The surface that this minibinder covered on Streptomyces maleylacetate reductase was a patchwork of helix ends and loops, with exposed backbone and serine hydroxyls set around prolines and a small hydrophobic patch. The structures and binding effects described here all came from computation, and none was measured.

The target sequence was: MEVHVSTATRFIHQSHASRIVFGRGRRHEAAQELRTLGVRAPLCVSSPGSAAAVAGVAASLADGALAPAATSDRARMHVPEHLVDEHVRTVEESGADSLVAVGGGSAIGLAKAVALRTGLPIVCLPTTYSGSEMTDVWGITKGGEKRTGRDARVVARVVVYDSELTDSLPRSVSGLSGLNAVAHAVEAVYAPDTSPLVAVTAGEAIAVMTRALRGLDGGWNDRDRDEALYAAWLCGICLDSTTMGLHHRLCHLLGGRFDAPHAATHALVLPFVLRHQEPWLPAAHRELMARSADGGDLCTELLRLARAFGAPSGLRQLGVGFDDLAPIARRLAQGSPPGISPNDEESLLALLRALHEGSLAPPVDSVGDRRVPR

The 67-residue starting binder was: MKELIKEFLELYKNGSKFKDEDDEIKYWRKYDEVEKELEGKGLSINGLLNAFEKEKDDFDVEAYLNQ

Modelled complex:
């Protein structure tokens, strides 16, 4: 049976114009991509742990007669404003005319924040499955508060996907980051602003990534790394194209209140939120989810994978106490727009209790049987 | 084997708070390394973690190994 998105005849879909260069070894084509953009002197950025990767990219650029104006390995998680200010000054002092981000969310986030201030074009070479390289979303932290927005200036002009840059990721990082990417695709399927294009894209992304993750314990070869990165690209498109729902709101709250780690939090939360949504999914979306799990139960498979990659066993391990659950449920209920599932405090508290214990509820009947309240 | 299990449980108990992506990568690299060594010695990681989560601070590594 073919995957069929809803028969809806009404939707809006918005895309961004990014050039995608995909293939192992293609990071060495970055100099040509910069020349095509008409720039000559990039500021290259990474986190400290990716200093060797950004140095290699910088050397490759120099070999292509595009020596960087400067290179920085000082990107940090959450994009502190003082680092943004420092790098804006580096742009001014070096004469950099573009930004090259080599890394994950920290490096890409810093480049976006600098571009927001300078208007410089961004080229991203992702080393993780975060999907930040595909979005117009920026975030900057000042005084412990993260401000976010959307802006056309932060959209990468070129993204170079070279899976060689992911070769050194630890197994658990690959697994948890891959599940984080799957969470973006899953949430996009049932987002109120979804579209048939998003649903088709998400279905491919979920199927390809979950298959790759099932095989990760056997060790990934080059093709496996290409497929995972391909799926992550599609997950990034889904993330960019839709509005955040319950899954993302809960993960954001946990990250902000409890300093919960991004990928591991998404991996833990995903199967529980999807189970919460399942009784309310249209038949086409339920079929899409089932196909992505080879006819089995996707929530159970996602939980198994999360546990296999060392995700926390439940919210308790993240420092969330039992007495924290009701306040969290109230905040989620008050702040959420209507979605496909009940968002009253009692229903959300039941979800949070399941997450706190790490006990996934059994599947419930399909849309045709409509969920009995309780 | 006892000391390796203690090391693994310390990693498990202390994981989840990171200053940046680099600290997270270092943690998971070590976590994966120790987990693989335990599995190579025949230990069920899921069995170990289930037993640990049931008893928490009362968990006795030597008692678990003698079952």
């Amino acid at each position: 049976m073919e995957v069929h998105v809803s028969t809806a005849t009404r939707f809006i879909h918005q895309s961004h114009a990014s050039r995608i260069v995909f293939g192992r070894g293609r990071r060495h084509e970055a100099a040509q991509e910069l020349r095509t953009l008409g720039v000559r002197a990039p500021l290259c950025v990474s986190s400290p742990g990716s200093a060797a990767a950004v140095a290699g990219v910088a050397a490759s650029l120099a070999d292509g007669a595009l020596a960087p104006a400067a290179t920085s390995d000082r990107a940090r998680m959450h994009v502190p404003e003082h680092l943004v200010d420092e790098h804006v000054r580096t742009v001014e002092e070096s004469g950099a005319d573009s930004l090259v981000a080599v890394g994950g969310g920290s490096a890409i986030g810093l480049a976006k924040a600098v571009a927001l201030r300078t208007g410089l074009p961004i080229v991203c070479l992702p080393t993780t499955y975060s999907g930040s390289e595909m979005t117009d979303v920026w975030g900057i932290t000042k005084g412990g508060e993260k401000r976010t927005g959307r802006d056309a200036r932060v959209v990468a002009r070129v993204v170079v996907y070279d899976s060689e840059l992911t070769d050194s990721l630890p197994r658990s990082v690959s697994g948890l980051s891959g599940l984080n990417a799957v969470a973006h695709a899953v949430e996009a399927v049932y987002a109120p602003d979804t579209s048939p294009l998003v649903a088709v894209t998400a279905g491919e992304a979920i199927a390809v990534m979950t298959r790759a993750l099932r095989g990760l314990d056997g060790g990934w070869n080059d093709r496996d790394r290409d497929e995972a990165l391909y799926a992550a690209w599609l997950c990034g498109i889904c993330l960019d194209s839709t509005t955040m729902g319950l899954h993302h709101r809960l993960c954001h709250l946990l990250g902000g209140r409890f300093d919960a780690p991004h990928a591991a939090t998404h991996a833990l939360v995903l199967p529980f939120v999807l189970r919460h949504q399942e009784p309310w999914l249209p038949a086409a979306h339920r079929e899409l989810m089932a196909r992505s799990a080879d006819g089995g139960d996707l929530c159970t498979e996602l939980l198994r994978l999360a546990r296999a990659f060392g995700a926390p066993s439940g919210l308790r391990q993240l420092g969330v106490g039992f007495d924290d659950l009701a306040p969290i449920a109230r905040r989620l209920a008050q702040g959420s727009p209507p979605g496909i599932s009940p968002n009253d405090e009692e229903s959300l508290l039941a979800l949070l209790r399941a997450l706190h214990e790490g006990s996934l509820a059994p599947p419930v009947d399909s849309v045709g049987d409509r969920r009995v309240p309780r | 084997m006892k000391e390796l299990i203690k090391e693994f449980l310390e990693l498990y108990k202390n994981g989840s708070k990171f200053k940046d992506e680099d600290d997270e990568i270092k943690y998971w690299r070590k976590y994966d390394e120790v987990e693989k060594e335990l599995e190579g010695k025949g230990l069920s990681i899921n069995g170990l973690l289930n037993a640990f989560e049931k008893e928490k601070d009362d968990f006795d590594v030597e008692a678990y190994l003698n079952q």

The binder's second helix supplied most of the interface. Its Glu21 and Asp22 met the target around Ser106 and Ser47, respectively, its Ile25 and Trp28 covered target Pro170, Val173 and Leu176, and its Asp32 and Glu35 paired with target Arg171. Each step made one substitution in the template, meaning the best design up to that point.

The first substitution, F18V, was predicted to weaken binding greatly. Phe18, in the loop before the binder's second helix, had rested against target Pro261, and with valine the binder could not be placed reliably. Aromatic rings stack well on proline, and a short, branched side chain probably could not reproduce that fit.

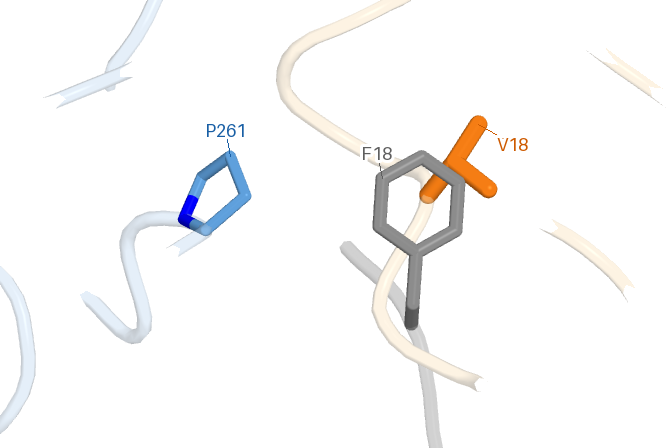
F18V is shown beside target Pro261, with the old side chain in gray, the new one in orange and the target in blue. Here and below, any dashes link polar atoms that lie close in one sampled model; the text follows the consensus of the predictions, so the two can differ.

N46Q, in the binder's third helix, gave a better predicted binder and became the template. Asparagine had made no lasting contact, whereas glutamine just grazed target Arg307 and Ala308. The extra methylene may have brought the amide within reach, though so light a touch is a thin explanation.

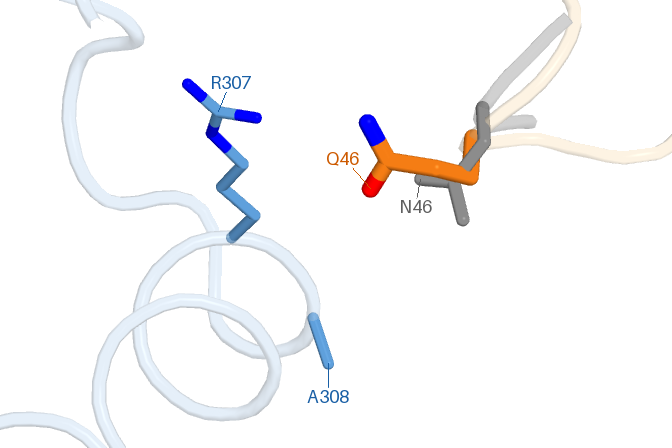
N46Q is shown with target Arg307 and Ala308.

E35A left predicted binding about the same and was not kept. Alanine removed the salt bridge from the binder's second helix at this position to target Arg171 and offered no replacement. That ion pair was apparently worth little, perhaps because water competed for both charges.

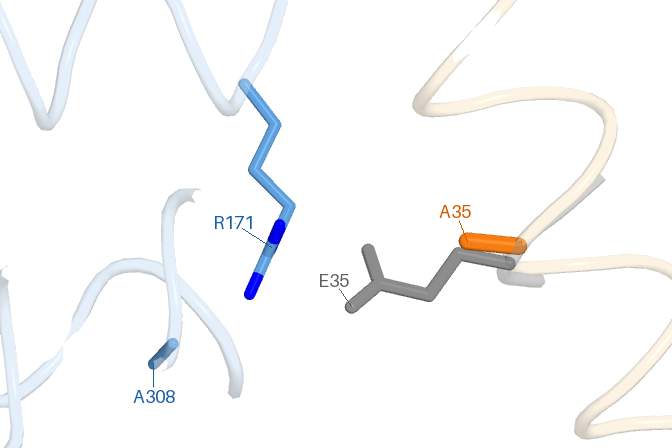
E35A is shown with target Arg171 and Ala308.

With E53H, in the third helix, the design was predicted to bind more weakly. Glutamate had hydrogen-bonded to target Ser313, while histidine merely lay against that serine and target Arg307. Binder Tyr12 gained contacts with target Gly310 and Ala311, but binder Asp32 lost its packing against target Ser172. The new contacts presumably did not repay the losses.

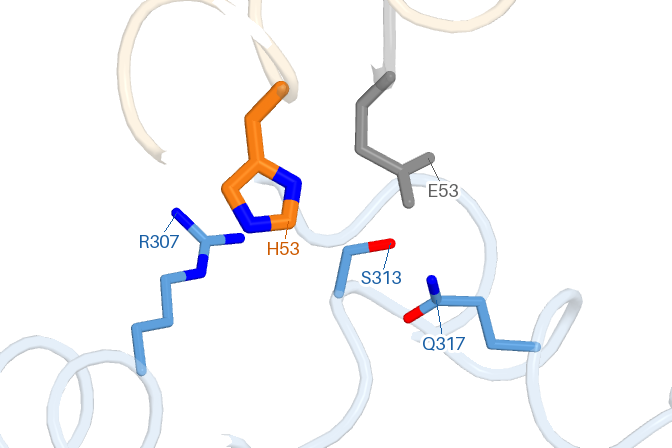
E53H is shown with target Arg307, Ser313 and Gln317.

The predicted effect of D22E, near the start of the second helix, was negative. Aspartate had hydrogen-bonded to target Ser47 and the backbone of Gly49. Glutamate kept the Gly49 bond and leaned on target Pro48 but let go of Ser47, and binder Glu21 lost part of its hold on target Ser106. With charge unchanged, the added length was the likely problem.

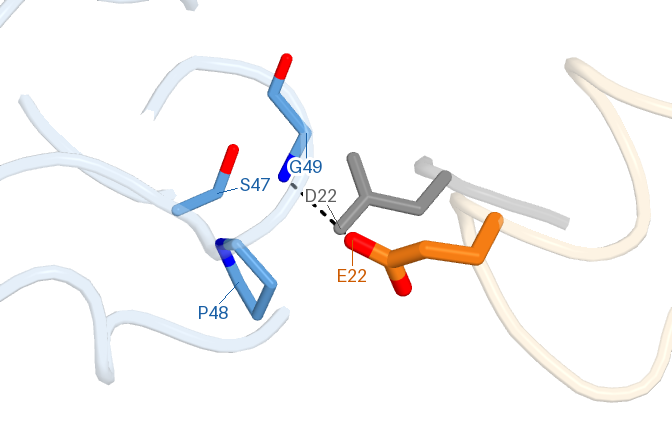
D22E is shown with target Ser47, Pro48 and Gly49.

D32K produced a far poorer predicted binder. From the second helix, Asp32 had hydrogen-bonded to the backbone of target Arg171 and Ser172 and to the serine hydroxyl, besides pairing with the arginine. The lysine variant had no dependable binding mode. These target residues begin a helix, where free backbone NH groups welcome a carboxylate, so a positive side chain was probably both unable to accept their bonds and repelled by the arginine.

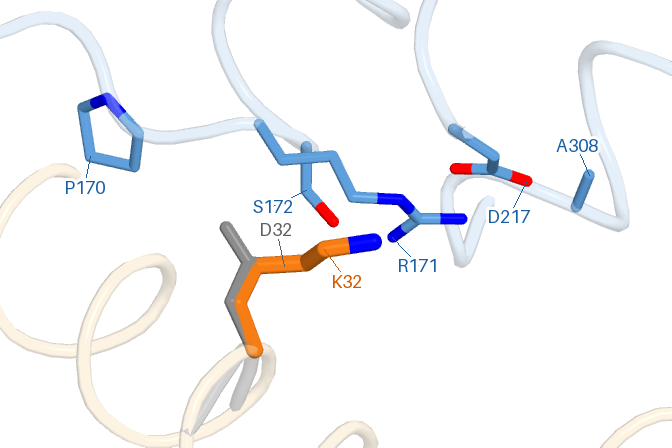
D32K is laid onto the earlier design's pose, near target Pro170, Arg171 and Ser172.

Y12L, in the first helix, made no real difference to predicted binding, so tyrosine stayed. Leucine gave up the hydrogen bonding and packing with target Gln317, while a salt bridge appeared between binder Asp20 and target Arg76. Either the tyrosine contributed little or the new pair offset its loss.

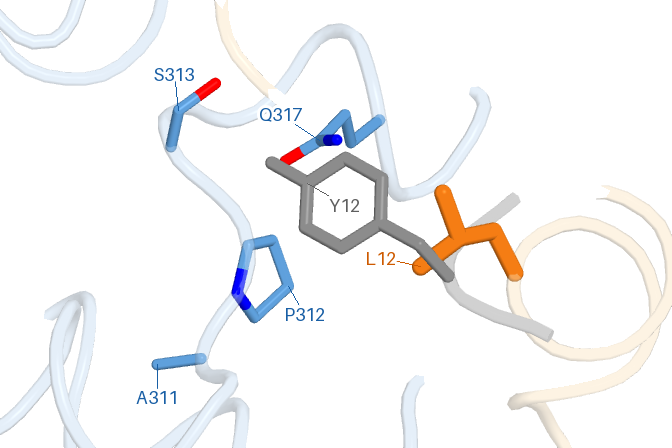
Y12L is shown with target Ala311, Pro312, Ser313 and Gln317.

The E21K variant was predicted to bind far worse. Binder Glu21 had capped the start of another target helix, accepting hydrogen bonds from the backbone of Gly105 and Ser106 and from the serine hydroxyl. Lysine's ammonium group cannot accept such bonds, which may be why no convincing complex emerged.

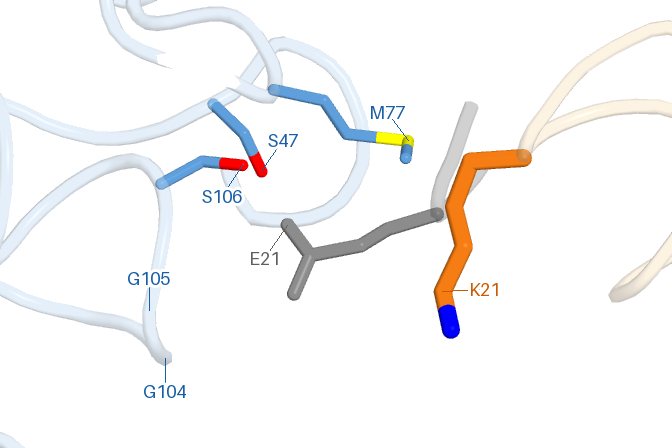
E21K is shown with target Met77, Gly105 and Ser106.

For D22N, the predicted effect was strongly negative. The aspartate's bonds to target Ser47 and Gly49 gave way to an uncertain placement of the whole binder. Asparagine is nearly the same size but neutral, suggesting that charge mattered here as well as length.

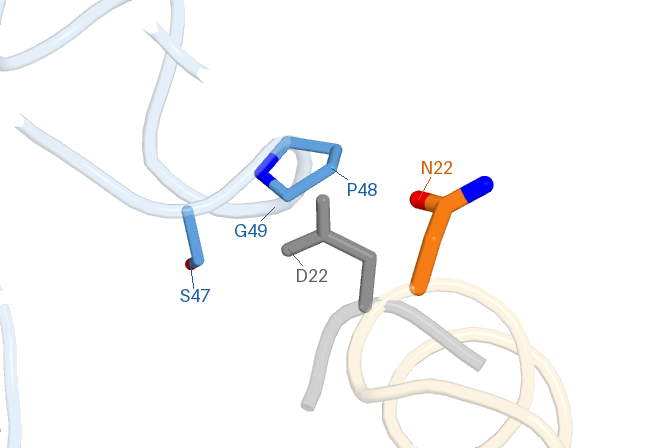
D22N is shown with target Ser47, Pro48 and Gly49.

D22Q was predicted to weaken binding. Glutamine only brushed target Pro48 and made neither of the aspartate's bonds. Binder Glu21 picked up target Ser47 while loosening on Ser106, and binder Trp28 and Gln46 gained some packing. Those adjustments may have cushioned the loss, but the contacts did not establish why asparagine fared so much worse.

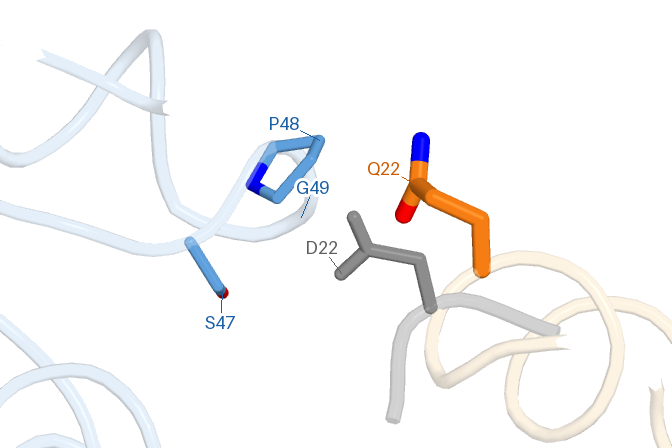
D22Q is shown with target Ser47, Pro48 and Gly49.

After E21T, the design was predicted to bind much more weakly. Where glutamate had held target Gly105 and Ser106, threonine yielded no trustworthy arrangement. Its hydroxyl can form hydrogen bonds, but it probably lacked both the reach and the charge to cap that helix.

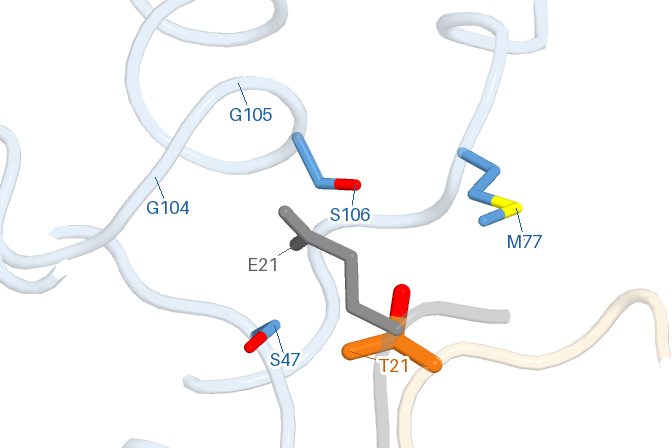
E21T is shown with target Met77, Gly105 and Ser106.

D22A made a poorer predicted binder. Alanine skimmed target Gly49 without bonding to it or to Ser47. Binder Glu21 again took up Ser47, and binder Ile25 and Trp28 added packing, while binder Glu53 lost its bond to target Ser313. Since longer, neutral and smaller replacements had all fallen short, this target loop seemed to prefer a short carboxylate.

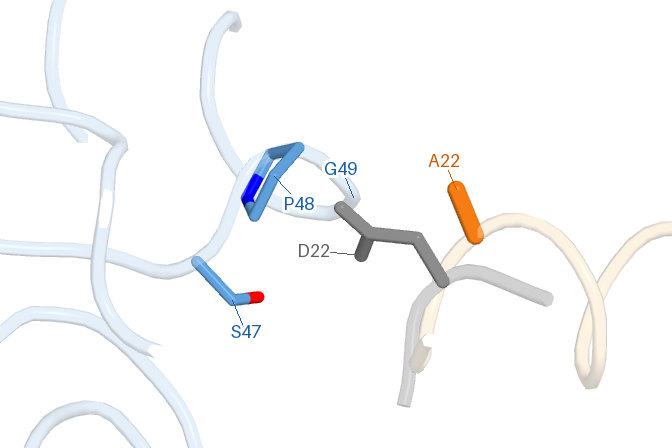
D22A is shown with target Ser47, Pro48 and Gly49.

With G15Q, in the loop after the first helix, the design was predicted to bind much more tightly. Glycine had scarcely reached target Pro261, whereas glutamine hydrogen-bonded to the backbone of target Gly310 and lay against Pro312. Nearby, binder Lys17 now packed against target Gly255, bonded to its backbone and formed a main-chain hydrogen bond with target Asp259. Replacing flexible glycine with an anchored side chain may have settled the whole loop. G15Q joined N46Q in the template.

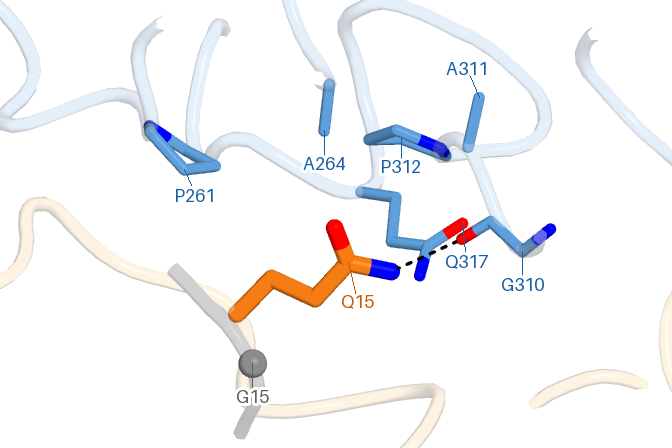
G15Q is shown with target Pro261, Gly310 and Pro312.

On that template, E21Y was predicted to bind worse. Glutamate's packing against target Met77 and its bonds to Gly105 and Ser106 were exchanged for tyrosine's contact with target Thr128, and binder Ile25 reached target Val173. Packing apparently could not replace the helix cap. The penalty was milder than with lysine or threonine, but the template differed too.

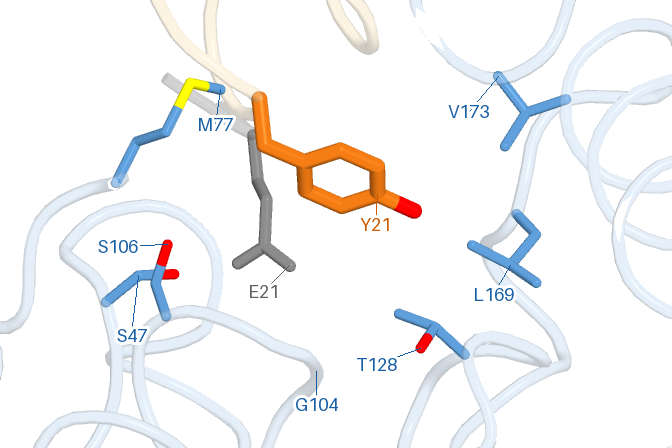
E21Y is shown with target Met77, Ser106 and Thr128.

The predicted effect of K54E was essentially neutral, and the template stood. Neither residue at this third-helix position made a persistent contact with the target, which probably explains why reversing the charge mattered so little.

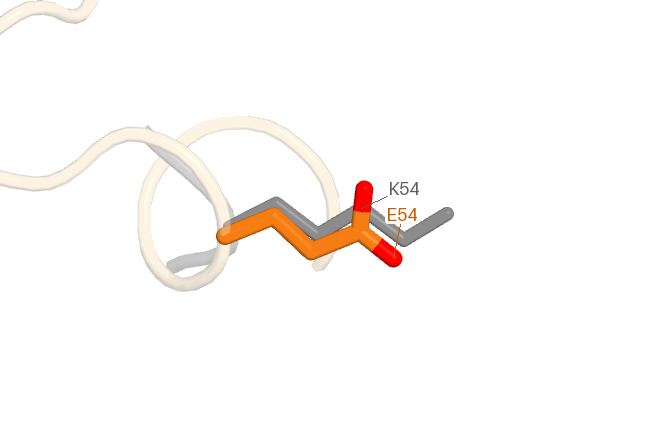
K54E is shown with no target residue close enough to draw.

F18L was predicted to weaken binding severely. Leucine lost the phenylalanine's contact with target Pro261, and binder Lys17 came away from target Gly255 and Asp259, although binder Asp22 gained packing against target Gly49. Together with the valine result, this suggested that hydrophobicity alone was insufficient and that the aromatic ring helped seat the loop.

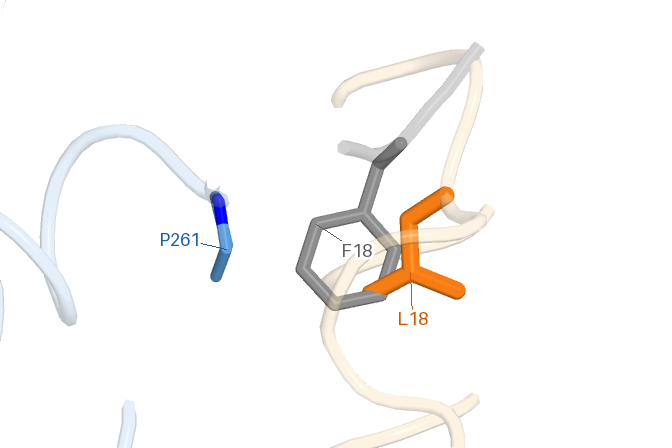
F18L is shown beside target Pro261.

The best design overall carried G15Q and N46Q. It was predicted to bind far better than the start, with a confidently modelled interface.

Its sequence was: MKELIKEFLELYKNQSKFKDEDDEIKYWRKYDEVEKELEGKGLSIQGLLNAFEKEKDDFDVEAYLNQ

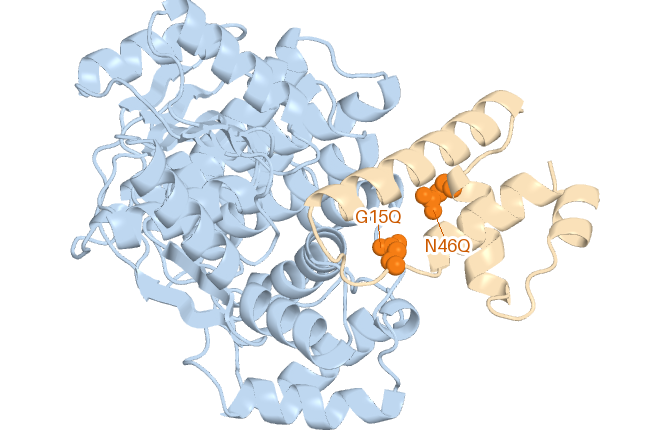
The final complex is shown with the target in pale blue, the binder in pale orange and the G15Q and N46Q side chains as orange spheres.

Against this target, the predictions favored binder carboxylates matched to exposed backbone and serines: Glu21 at target Gly105 and Ser106, the shorter Asp22 at target Ser47 and Gly49, and Asp32 at target Arg171 and Ser172. In the binder's loop, they favored aromatic Phe18 on target Pro261 and the Gln15 amide at target Gly310, with support from Gln46 and Glu53 in the third helix. Binder Ile25 and Trp28 covered the hydrophobic patch but were never varied, while positions 12, 35 and 54 tolerated the substitutions tried. The predictions argued against positive charge at binder position 21 or 32, neutral replacements at 21, 22 or 53, extra length at 22, and an aliphatic side chain at 18.